# Substitutions in a nanobody directed at human B9 domain-containing protein 2

The target is the C2 B9-type domain of human B9 domain-containing protein 2, a component of the transition zone at the base of cilia.

Target sequence: AEVHVIGQIIGASGFSESSLFCKWGIHTGAAWKLLSGVREGQTQVDTPQIGDMAYWSHPIDLHFATKGLQGWPRLHFQVWSQDSFGRCQLAGYGFCHVPSSPGTHQLACPTWRPLGS

Starting nanobody (VHH) sequence: EVQLVESGGGLVQAGGSLRLFCAASGFTSGIAITAWLRQAPGKRREWVAYITGGGNTNYADSVRDRFTISRDNAKNTVSLQMNSLKPEDTAIYFCAARELRRGYIYFLFGSSLHWGQGTQVTVSS

The predicted pose of the binder on its target:
């Protein structure tokens, strides 16, 4: 079977840091083979202005072959901040499953902050 | 107690214009994303446009350059200006919003499952 994972990382909200970017990856089970696209990437940096939300509109466009439904794609992500000296710190991380039903889906996924923040 | 109320729909000739409104109430944390979706008879619901709390917008290819999404913060409304309407735009239009939450990341996905040799299988979890 073939599955197209087409979407975007719209943005992130509620981070106190001023310049944010997201590193992401798609993880799948052993029966899934990537036919096209890149399993991981990084957004540009954005500085939230109104509504306390970073906006990236970062595309995800992957095409998989699979022999079954086990190991359905999961999106793993890290939200990073960059200060005025170029130093980067992890501001949050998390994961969510790619929707399995057809159609258009908006997802809001929580993040967890690193210990010691 | 969060409510979204759509208005502005109606009957219009091809080539005409309509403006839809989405009035929001009951949000205490603000709104991260407001989106318009539509569902034509016998078809699945599809996204049309969205606007973020920061004012960034995006559009489905089928409506790009004809539709404009905008927000009036004073009235707490989001509108969709629809110009150059086509019969293919006939649908029920829905407003949706995501509340602004601290420490959240937001995605928009379309996905499908295809079996080799042309068989499409939809799996719900």
């Amino acid at each position: 079977a073939e599955v197209h994972v087409i979407g975007q990382i719209i943005g992130a909200s509620g981070f106190s840091e001023s310049s944010l970017f997201c590193k992401w990856g798609i993880h799948t089970g052993a029966a899934w083979k990537l036919l096209s696209g890149v399993r991981e990437g990084q957004t540009q940096v954005d500085t939230p202005q109104i509504g306390d939300m970073a906006y990236w509109s970062h595309p995800i466009d992957l095409h998989f072959a699979t022999k079954g439904l086990q190991g359905w794609p999961r999106l793993h992500f890290q939200v990073w901040s960059q200060d005025s000296f170029g130093r980067c710190q992890l501001a949050g991380y998390g994961f969510c499953h790619v929707p399995s039903s057809p159609g258009t889906h908006q997802l809001a996924c929580p993040t967890w902050r690193p210990l010691g923040s | 107690e969060v409510q979204l109320v759509e208005s502005g729909g109606g009957l219009v000739q091809a080539g005409g214009s309509l403006r839809l409104f989405c009035a929001a109430s009951g949000f205490t944390s603000g709104i991260a994303i407001t989106a318009w979706l539509r569902q034509a008879p016998g078809k699945r619901r599809e996204w049309v446009a969205y606007i973020t709390g920061g004012g960034n917008t995006n559009y489905a290819d089928s409506v790009r350059d004809r539709f404009t999404i905008s927000r009036d913060n004073a009235k707490n409304t989001v509108s969709l200006q629809m110009n150059s309407l086509k019969p293919e735009d006939t649908a029920i239009y829905f407003c949706a919003a995501r509340e602004l939450r601290r420490g959240y990341i937001y995605f928009l996905f379309g996905s499908s499952l295809h079996w080799g040799q042309g068989t499409q299988v939809t799996v719900s979890s």

The site consists largely of β-strands, chiefly target Ala1 to Ser13 and Thr104 to Pro110, along with nearby loop residues such as Met53, Tyr55 and Thr111. Numbering is sequential along each chain and follows no antibody scheme.

All structures and binding outcomes described here come from computation, and none has been measured. Each round makes substitutions in the parent, the best design up to that point. The first parent is the starting nanobody, which cannot be placed on the target with confidence.

## Round 1: Gly53Ala

Gly53Ala, in CDR2, leaves the design as poor in silico as its parent. Neither version has a reliable pose, so the added methyl group cannot be tied to any contact. The parent stays.

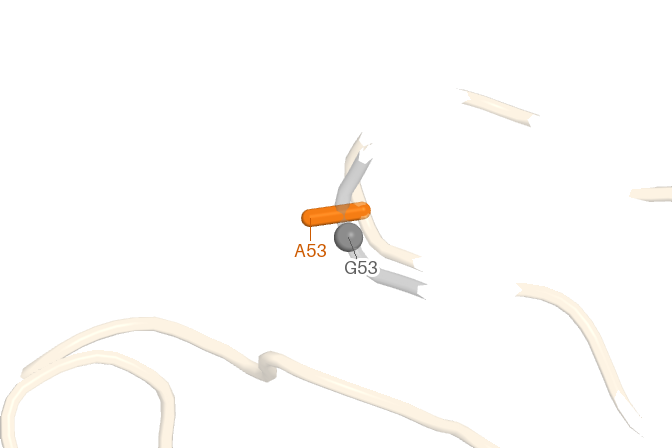
Gly53Ala with the old binder laid onto the new pose, the old side chain gray and the new one orange; target residues, blue in close-ups, are too distant to be drawn here. Each close-up shows one of several predicted models, with close polar atoms joined by dashes; the text follows the consensus of the predictions, so the two can differ.

## Round 2: Phe109Tyr and Ser111Asp

Phe109Tyr and Ser111Asp, both in CDR3, bring no predicted change. With an extra hydroxyl and a negative charge, the nanobody still finds no settled position on the target. Neither substitution is kept.

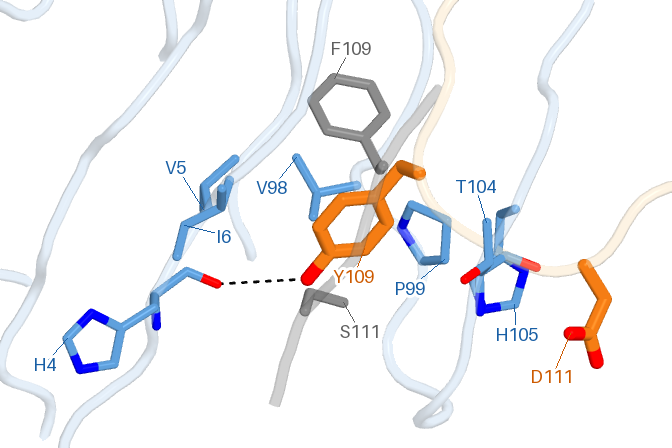
Phe109Tyr and Ser111Asp with target His4, Val5, Ile6, Val98, Pro99, Thr104 and His105.

## Round 3: Arg98Leu and Arg102Pro

The CDR3 pair Arg98Leu and Arg102Pro outperforms the parent in silico. A credible pose emerges, in which binder Leu98 rests against target Gln106, Leu107 and Ala108, while binder Pro102 only grazes target Ser13 and Gly14.

Leucine offers the strand a compact nonpolar surface in place of a long charged chain, and proline may limit the shapes the loop can adopt. This round cannot divide the credit between them. Both are carried forward.

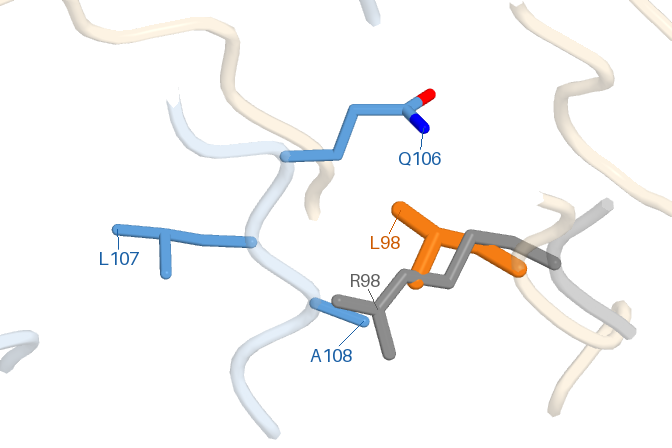
Arg98Leu with target Gln106, Leu107 and Ala108.

## Round 4: Leu98His and Phe107Tyr

Combining Leu98His with Phe107Tyr in CDR3 gives a predicted loss, and the pose becomes uncertain. In the parent, binder Leu98 lies along target Gln106 to Ala108, and binder Phe107 sits among target Ile9, Leu75, Phe77, Cys96, Leu107 and Cys109. Both substitutions bring polar groups to mostly nonpolar surroundings, so either could be responsible. Both are dropped.

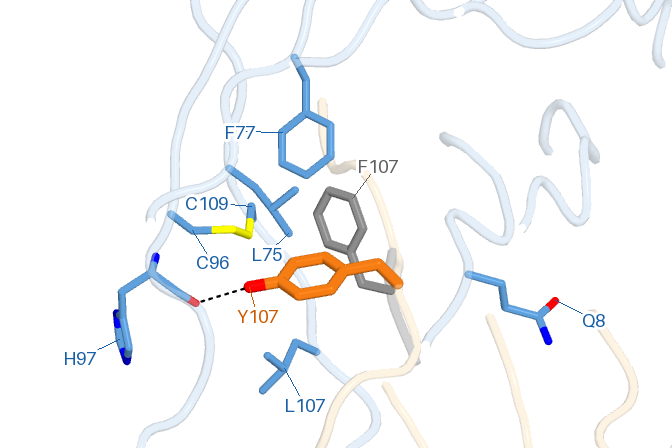
Phe107Tyr with target Gln8, Leu75, Phe77, Cys96, His97, Leu107 and Cys109.

## Round 5: Leu108Tyr and Gly110Leu

Leu108Tyr and Gly110Leu, further along CDR3, are together expected to reduce affinity. The parent's Leu108 makes a backbone hydrogen bond with target Gln8 and contacts target Gln8, Ile10 and Thr104, while its Gly110 has no consistent partner. The variant cannot be placed reliably. Added bulk at either position is a possible cause, and the parent stands.

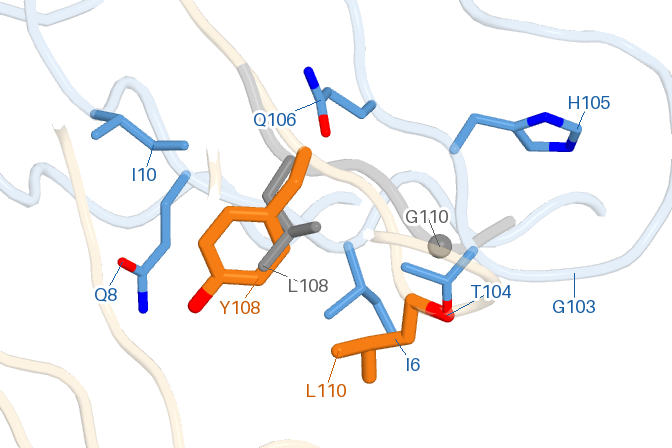
Leu108Tyr and Gly110Leu with target Ile6, Gln8, Ile10 and Gly103 to Gln106.

## Round 6: Leu98Trp

Leu98Trp on its own produces a large predicted loss. Leucine's fit against target Gln106, Leu107 and Ala108 gives way to an unresolved pose. Since tryptophan is also hydrophobic, the likely difficulty is the size and shape of its indole ring. Leu98 is retained.

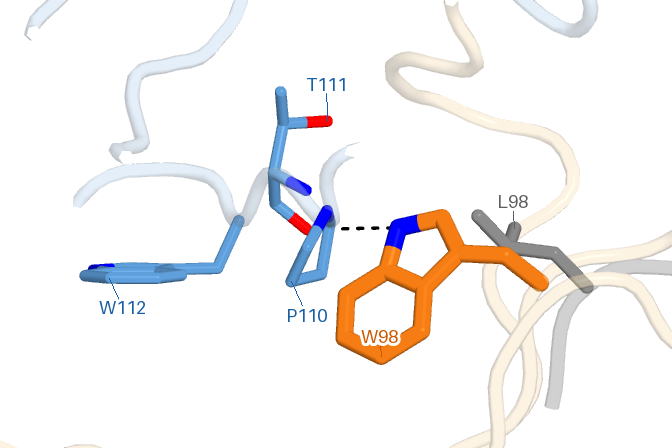
Leu98Trp, with the old binder laid onto the new pose, and target Pro110, Thr111 and Trp112.

## Round 7: Pro102Arg

Pro102Arg, which restores the starting residue, is inferior by the score. Proline makes only glancing contact with target Ser13 and Gly14, yet without it the pose is no longer dependable, even with binder Leu98 present. Pro102 therefore contributes to the gain in round 3, perhaps by shaping the loop or by removing an unfavorable charge. It stays in the parent.

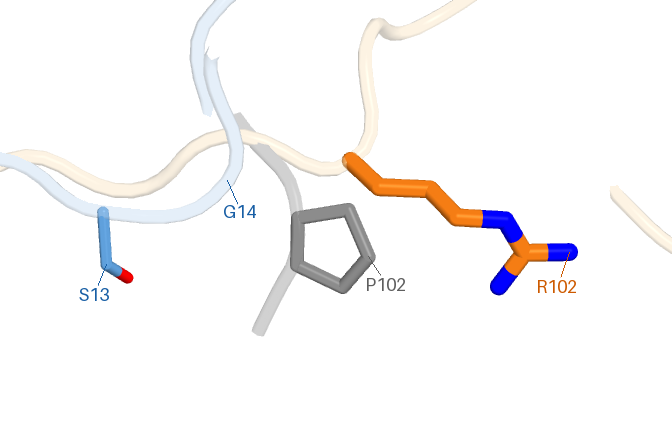
Pro102Arg with target Ser13 and Gly14.

## Round 8: Gly110Asp

Gly110Asp, in CDR3, is expected to enhance affinity. Where glycine has no lasting contact, aspartate forms a backbone hydrogen bond with target Ile6. Elsewhere, binder Arg44 meets target Gly103 and binder Asn58 bonds to target Gln8, while binder Phe109 loses contact with target Gly7.

Because the bond to Ile6 uses main-chain atoms, one reading is that a residue less flexible than glycine helps this stretch pair with the target strand. Asp110 joins the parent.

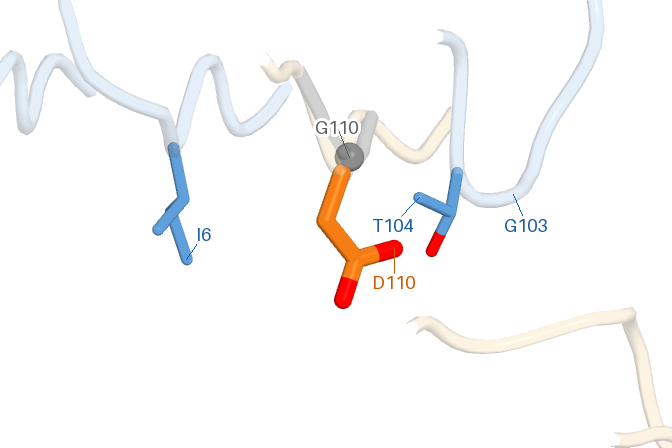
Gly110Asp with target Ile6, Gly103 and Thr104.

## Round 9: Tyr104Met

Tyr104Met, also in CDR3, yields a predicted gain. Methionine keeps tyrosine's backbone bond with target Ser13 and its packing against target Ala108, Cys109 and Pro110. Binder Asn58 loses its bond to target Gln8, and binder Leu98 leaves target Ala108.

A flexible nonpolar chain may fit this patch more comfortably than a ring, but the contacts themselves do not explain the gain. Met104 is carried forward.

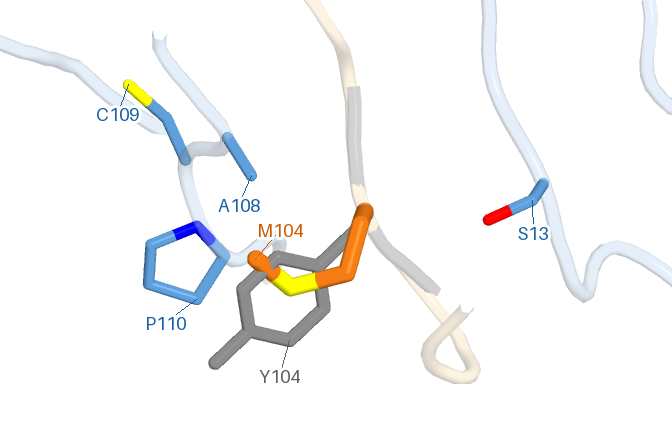
Tyr104Met with target Ser13, Ala108, Cys109 and Pro110.

## Round 10: Pro102Arg

Pro102Arg, now made alongside Asp110 and Met104, underperforms in silico. This time the pose survives, with arginine brushing target Ser13 and Gly14 as proline does, although framework Leu37 loses contact with target Thr104. Proline is thus preferred in both backgrounds despite touching so little, which suggests an indirect role. The parent keeps it.

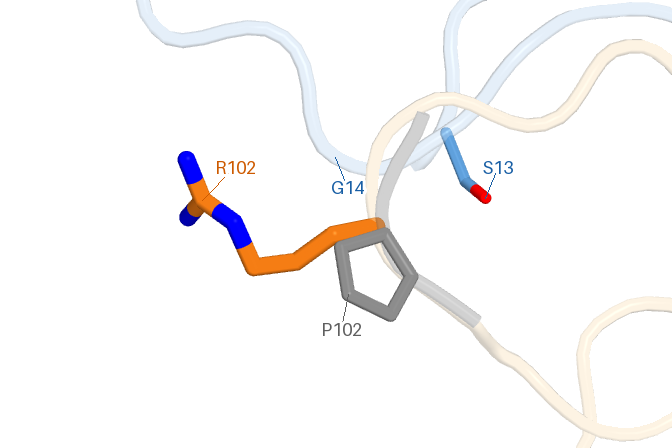
Pro102Arg beside target Ser13 and Gly14.

## Round 11: Asp110Ile

Asp110Ile is far inferior by the score. The backbone bond with target Ile6 remains, but isoleucine cannot make the side-chain hydrogen bond that aspartate forms with target Thr104 in this parent. Binder Leu37 and Trp47 also stop packing against that threonine, and binder Tyr50 loses its bond to target Tyr55.

New contacts, from binder Asn58 to target Gln8 and from binder Ile105 to target Val79 and Thr111, do not compensate. Aspartate's value therefore seems to go beyond replacing glycine, and it is retained.

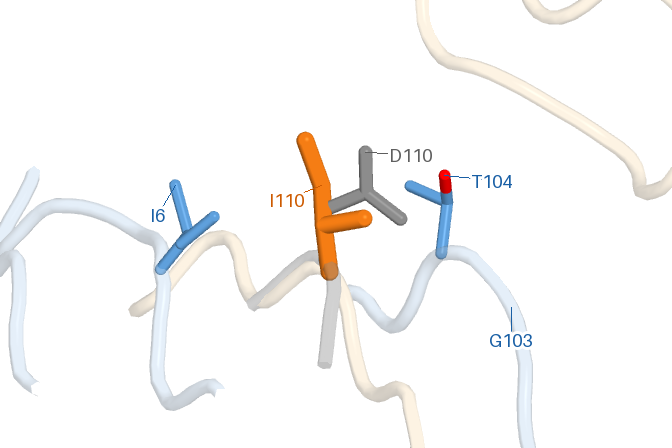
Asp110Ile with target Ile6, Gly103 and Thr104.

## Round 12: Ala96Gln and Ser112Trp

Ala96Gln and Ser112Trp, toward opposite ends of CDR3, leave predicted affinity about the same. Binder position 96 only skims target Gln106 with either residue. Binder Trp112 preserves the backbone bond with target His4 and adds packing against target His4 and Ile6. Further contacts appear, including binder Leu108 with target Gln106, but the extra contact brings no net benefit. The pair is not adopted.

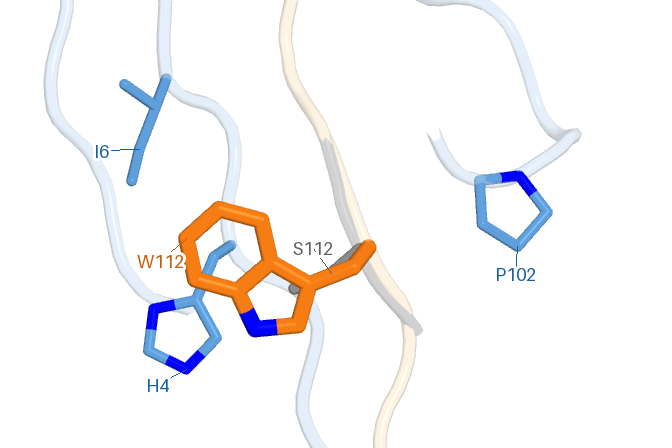
Ser112Trp with target His4, Ile6 and Pro102.

## Round 13: Tyr106Phe

Tyr106Phe, in the middle of CDR3, is expected to reduce affinity sharply. The parent's tyrosine pairs through its backbone with target Ile10 and Gly11, lies against target Ala12, Ser13, Met53 and Ala108, and hydrogen bonds to that serine. Phenylalanine lacks only the hydroxyl, yet no trustworthy pose remains. The hydroxyl's bond to target Ser13 plausibly helps hold the loop in register. Tyr106 stays.

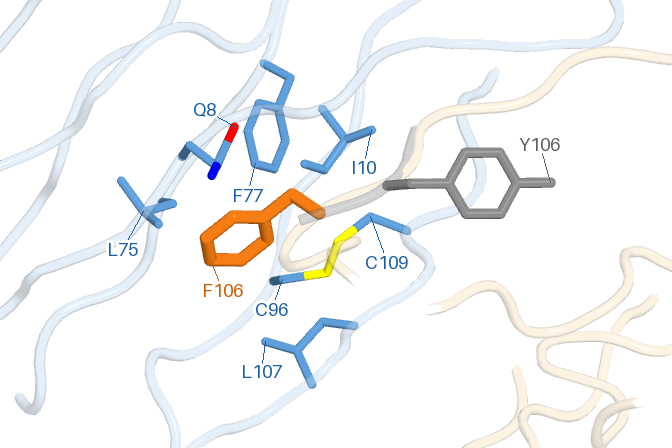
Tyr106Phe with target Gln8, Ile10, Leu75, Phe77, Cys96, Leu107 and Cys109.

## Round 14: Phe107Ser

Phe107Ser performs about level with the parent in silico. Serine keeps the backbone bond with target Leu107 but gives up the ring's contacts in the hydrophobic cluster around target Leu75, Phe77 and Cys96. Binder Ile105 also loses its packing against target Ile9 and Cys109.

Gains elsewhere, including binder Arg45 bonding to the backbone of target Thr104 and binder Leu100 touching target Ser13, may offset this. Even so, the contacts do not readily explain such tolerance. The parent keeps Phe107.

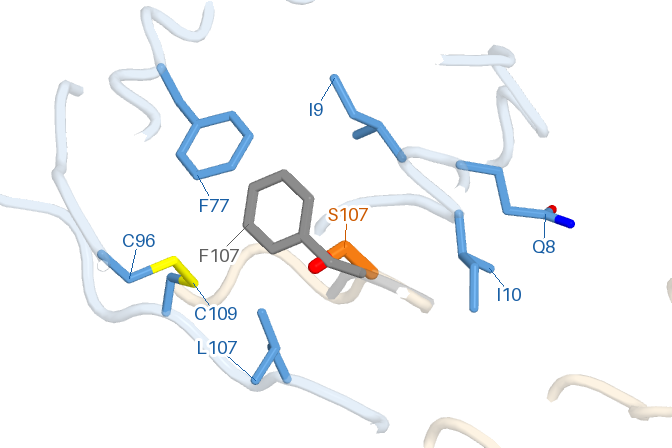
Phe107Ser with target Gln8, Ile9, Ile10, Phe77, Cys96, Leu107 and Cys109.

## Round 15: Ile33Asn and Ser111Glu

Ile33Asn in CDR1 and Ser111Glu in CDR3 cause a large predicted loss, leaving the placement uncertain. The parent's Ile33 contacts target Ile10 and Met53, nonpolar partners that may suit asparagine poorly. Its Ser111 bonds to the backbone of target Pro99 and pairs with target Gly103, where a longer, charged glutamate may not fit. The effects cannot be separated, and both substitutions are discarded.

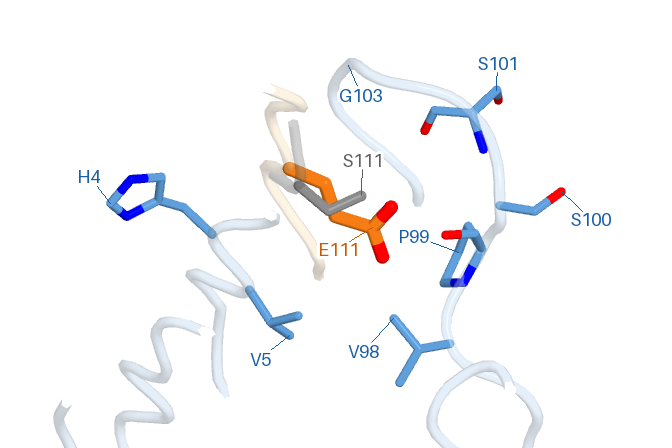
Ser111Glu with target His4, Val5, Val98 to Ser101 and Gly103.

## Round 16: Gly103Asn and Asp110Asn

With Gly103Asn and Asp110Asn in CDR3, the design underperforms in silico. Binder Asn103 retains glycine's backbone bonds with target Ser13 and Thr111 and adds a bond to the backbone of target Gly14, but neighboring binder Met104 loses contact with target Ala108 and Cys109.

Binder Asn110 still pairs with target Ile6 but lacks the bond to target Thr104, which also loses its contact with binder Leu37. Either disturbance could account for the result, and neither substitution is kept.

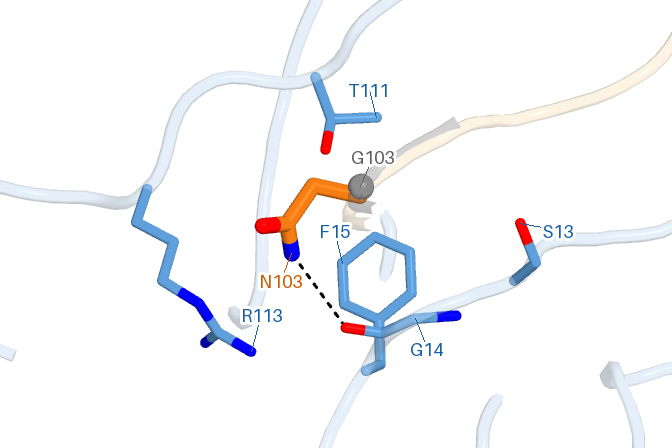
Gly103Asn with target Ser13, Gly14, Phe15, Thr111 and Arg113.

## Round 17: Tyr50Leu and Met104His

Tyr50Leu in CDR2 with Met104His in CDR3 is far inferior by the score. The parent's Tyr50 hydrogen bonds to target Gln8 and Tyr55 and packs against both, as well as target Ile10. Leucine retains only the Ile10 contact. Binder His104 reproduces methionine's contacts, while framework Trp47 loses its hold on target Thr104.

The missing tyrosine interactions are the more visible explanation, although a cost from histidine cannot be excluded. The parent is unchanged.

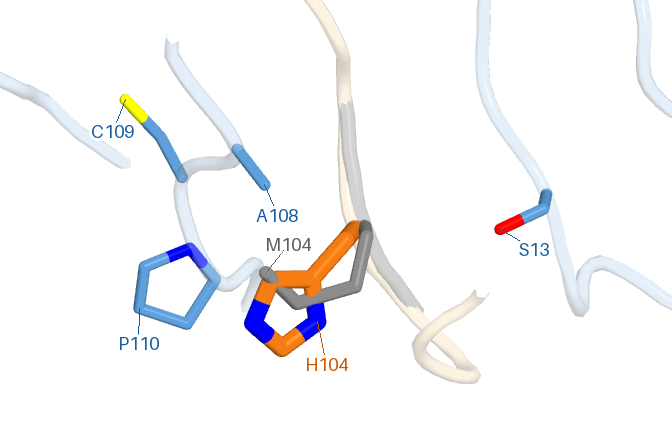
Met104His with target Ser13, Ala108, Cys109 and Pro110.

## Round 18: Ser112Asn

Ser112Asn is roughly neutral for predicted affinity. The residue trades its backbone bond with target His4 for contact with target Pro102, and binder Leu113 now touches that histidine. Binder His114 and Trp115 lose their respective contacts with target Glu2 and Ala1. This end of CDR3 appears able to rearrange at little cost. Ser112 remains.

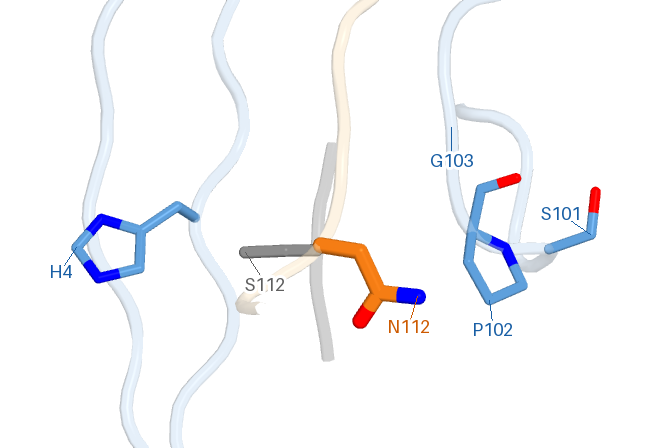
Ser112Asn with target His4, Ser101, Pro102 and Gly103.

## Round 19: Gly103Ser

Gly103Ser results in a predicted loss. Serine maintains the backbone bonds with target Ser13 and Thr111, while binder Ile105 gains contact with target Thr111 and binder Leu108 with target Gln106. These contacts do not account for the decline. The loop may favor a backbone geometry that glycine adopts most easily, which would also fit round 16. Binder Gly103 is kept.

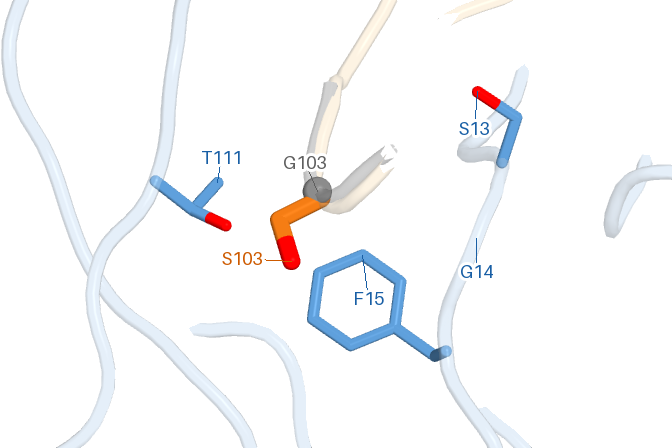
Gly103Ser with target Ser13, Gly14, Phe15 and Thr111.

## The resulting design: Arg98Leu, Arg102Pro, Tyr104Met and Gly110Asp

The best design overall is the parent established in round 9, with all its substitutions in CDR3. It far outperforms the starting nanobody in silico, though its interface is predicted with only moderate confidence.

Final sequence: EVQLVESGGGLVQAGGSLRLFCAASGFTSGIAITAWLRQAPGKRREWVAYITGGGNTNYADSVRDRFTISRDNAKNTVSLQMNSLKPEDTAIYFCAALELRPGMIYFLFDSSLHWGQGTQVTVSS

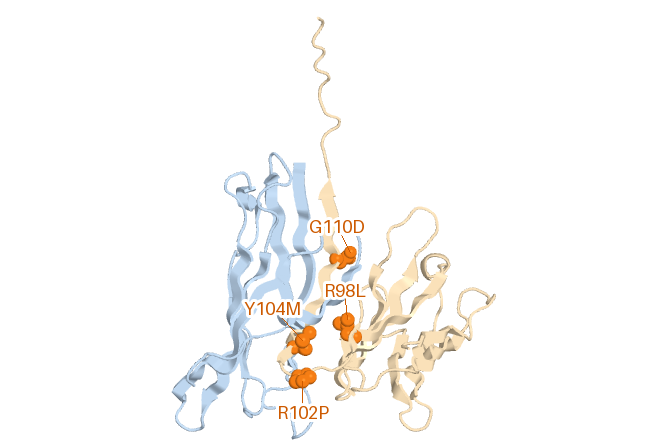
The whole final complex, with the target pale blue, the binder pale orange and the side chains that differ from the start as orange spheres.

## What this target wants from a binder

The predictions favor an extended CDR3 that pairs backbone to backbone with both target segments, Glu2 to Ser13 and Gly103 to Thr111. Binder residues 103 to 114 carry this pairing, with Ile105, Phe107 and Phe109 facing hydrophobic target residues. Outside the loop, binder Ile33 and Tyr50 cover the patch around target Ile10, Met53 and Tyr55, and framework Leu37 and Trp47 meet target Thr104.

The clearest modelled preferences in the binder are for tyrosine with its hydroxyl at 106, aspartate at 110 within reach of target Thr104, and a moderately sized nonpolar residue such as leucine at 98. Proline at 102 and glycine at 103 are also favored, probably for loop shape, and methionine is preferred to tyrosine at 104. Binder positions 96 and 112 appear tolerant, and 107 accepts serine despite its nonpolar surroundings.

The predictions argue against tryptophan at 98, arginine at 102, even a small side chain at 103, phenylalanine at 106 and isoleucine at 110. They also support keeping binder Ile33, Tyr50, Leu108 and Ser111, though that evidence comes only from paired substitutions. Extra contacts alone do not reliably raise predicted affinity, and the favored designs preserve the strand pairing together with the hydrogen bonds to target Ser13 and Thr104.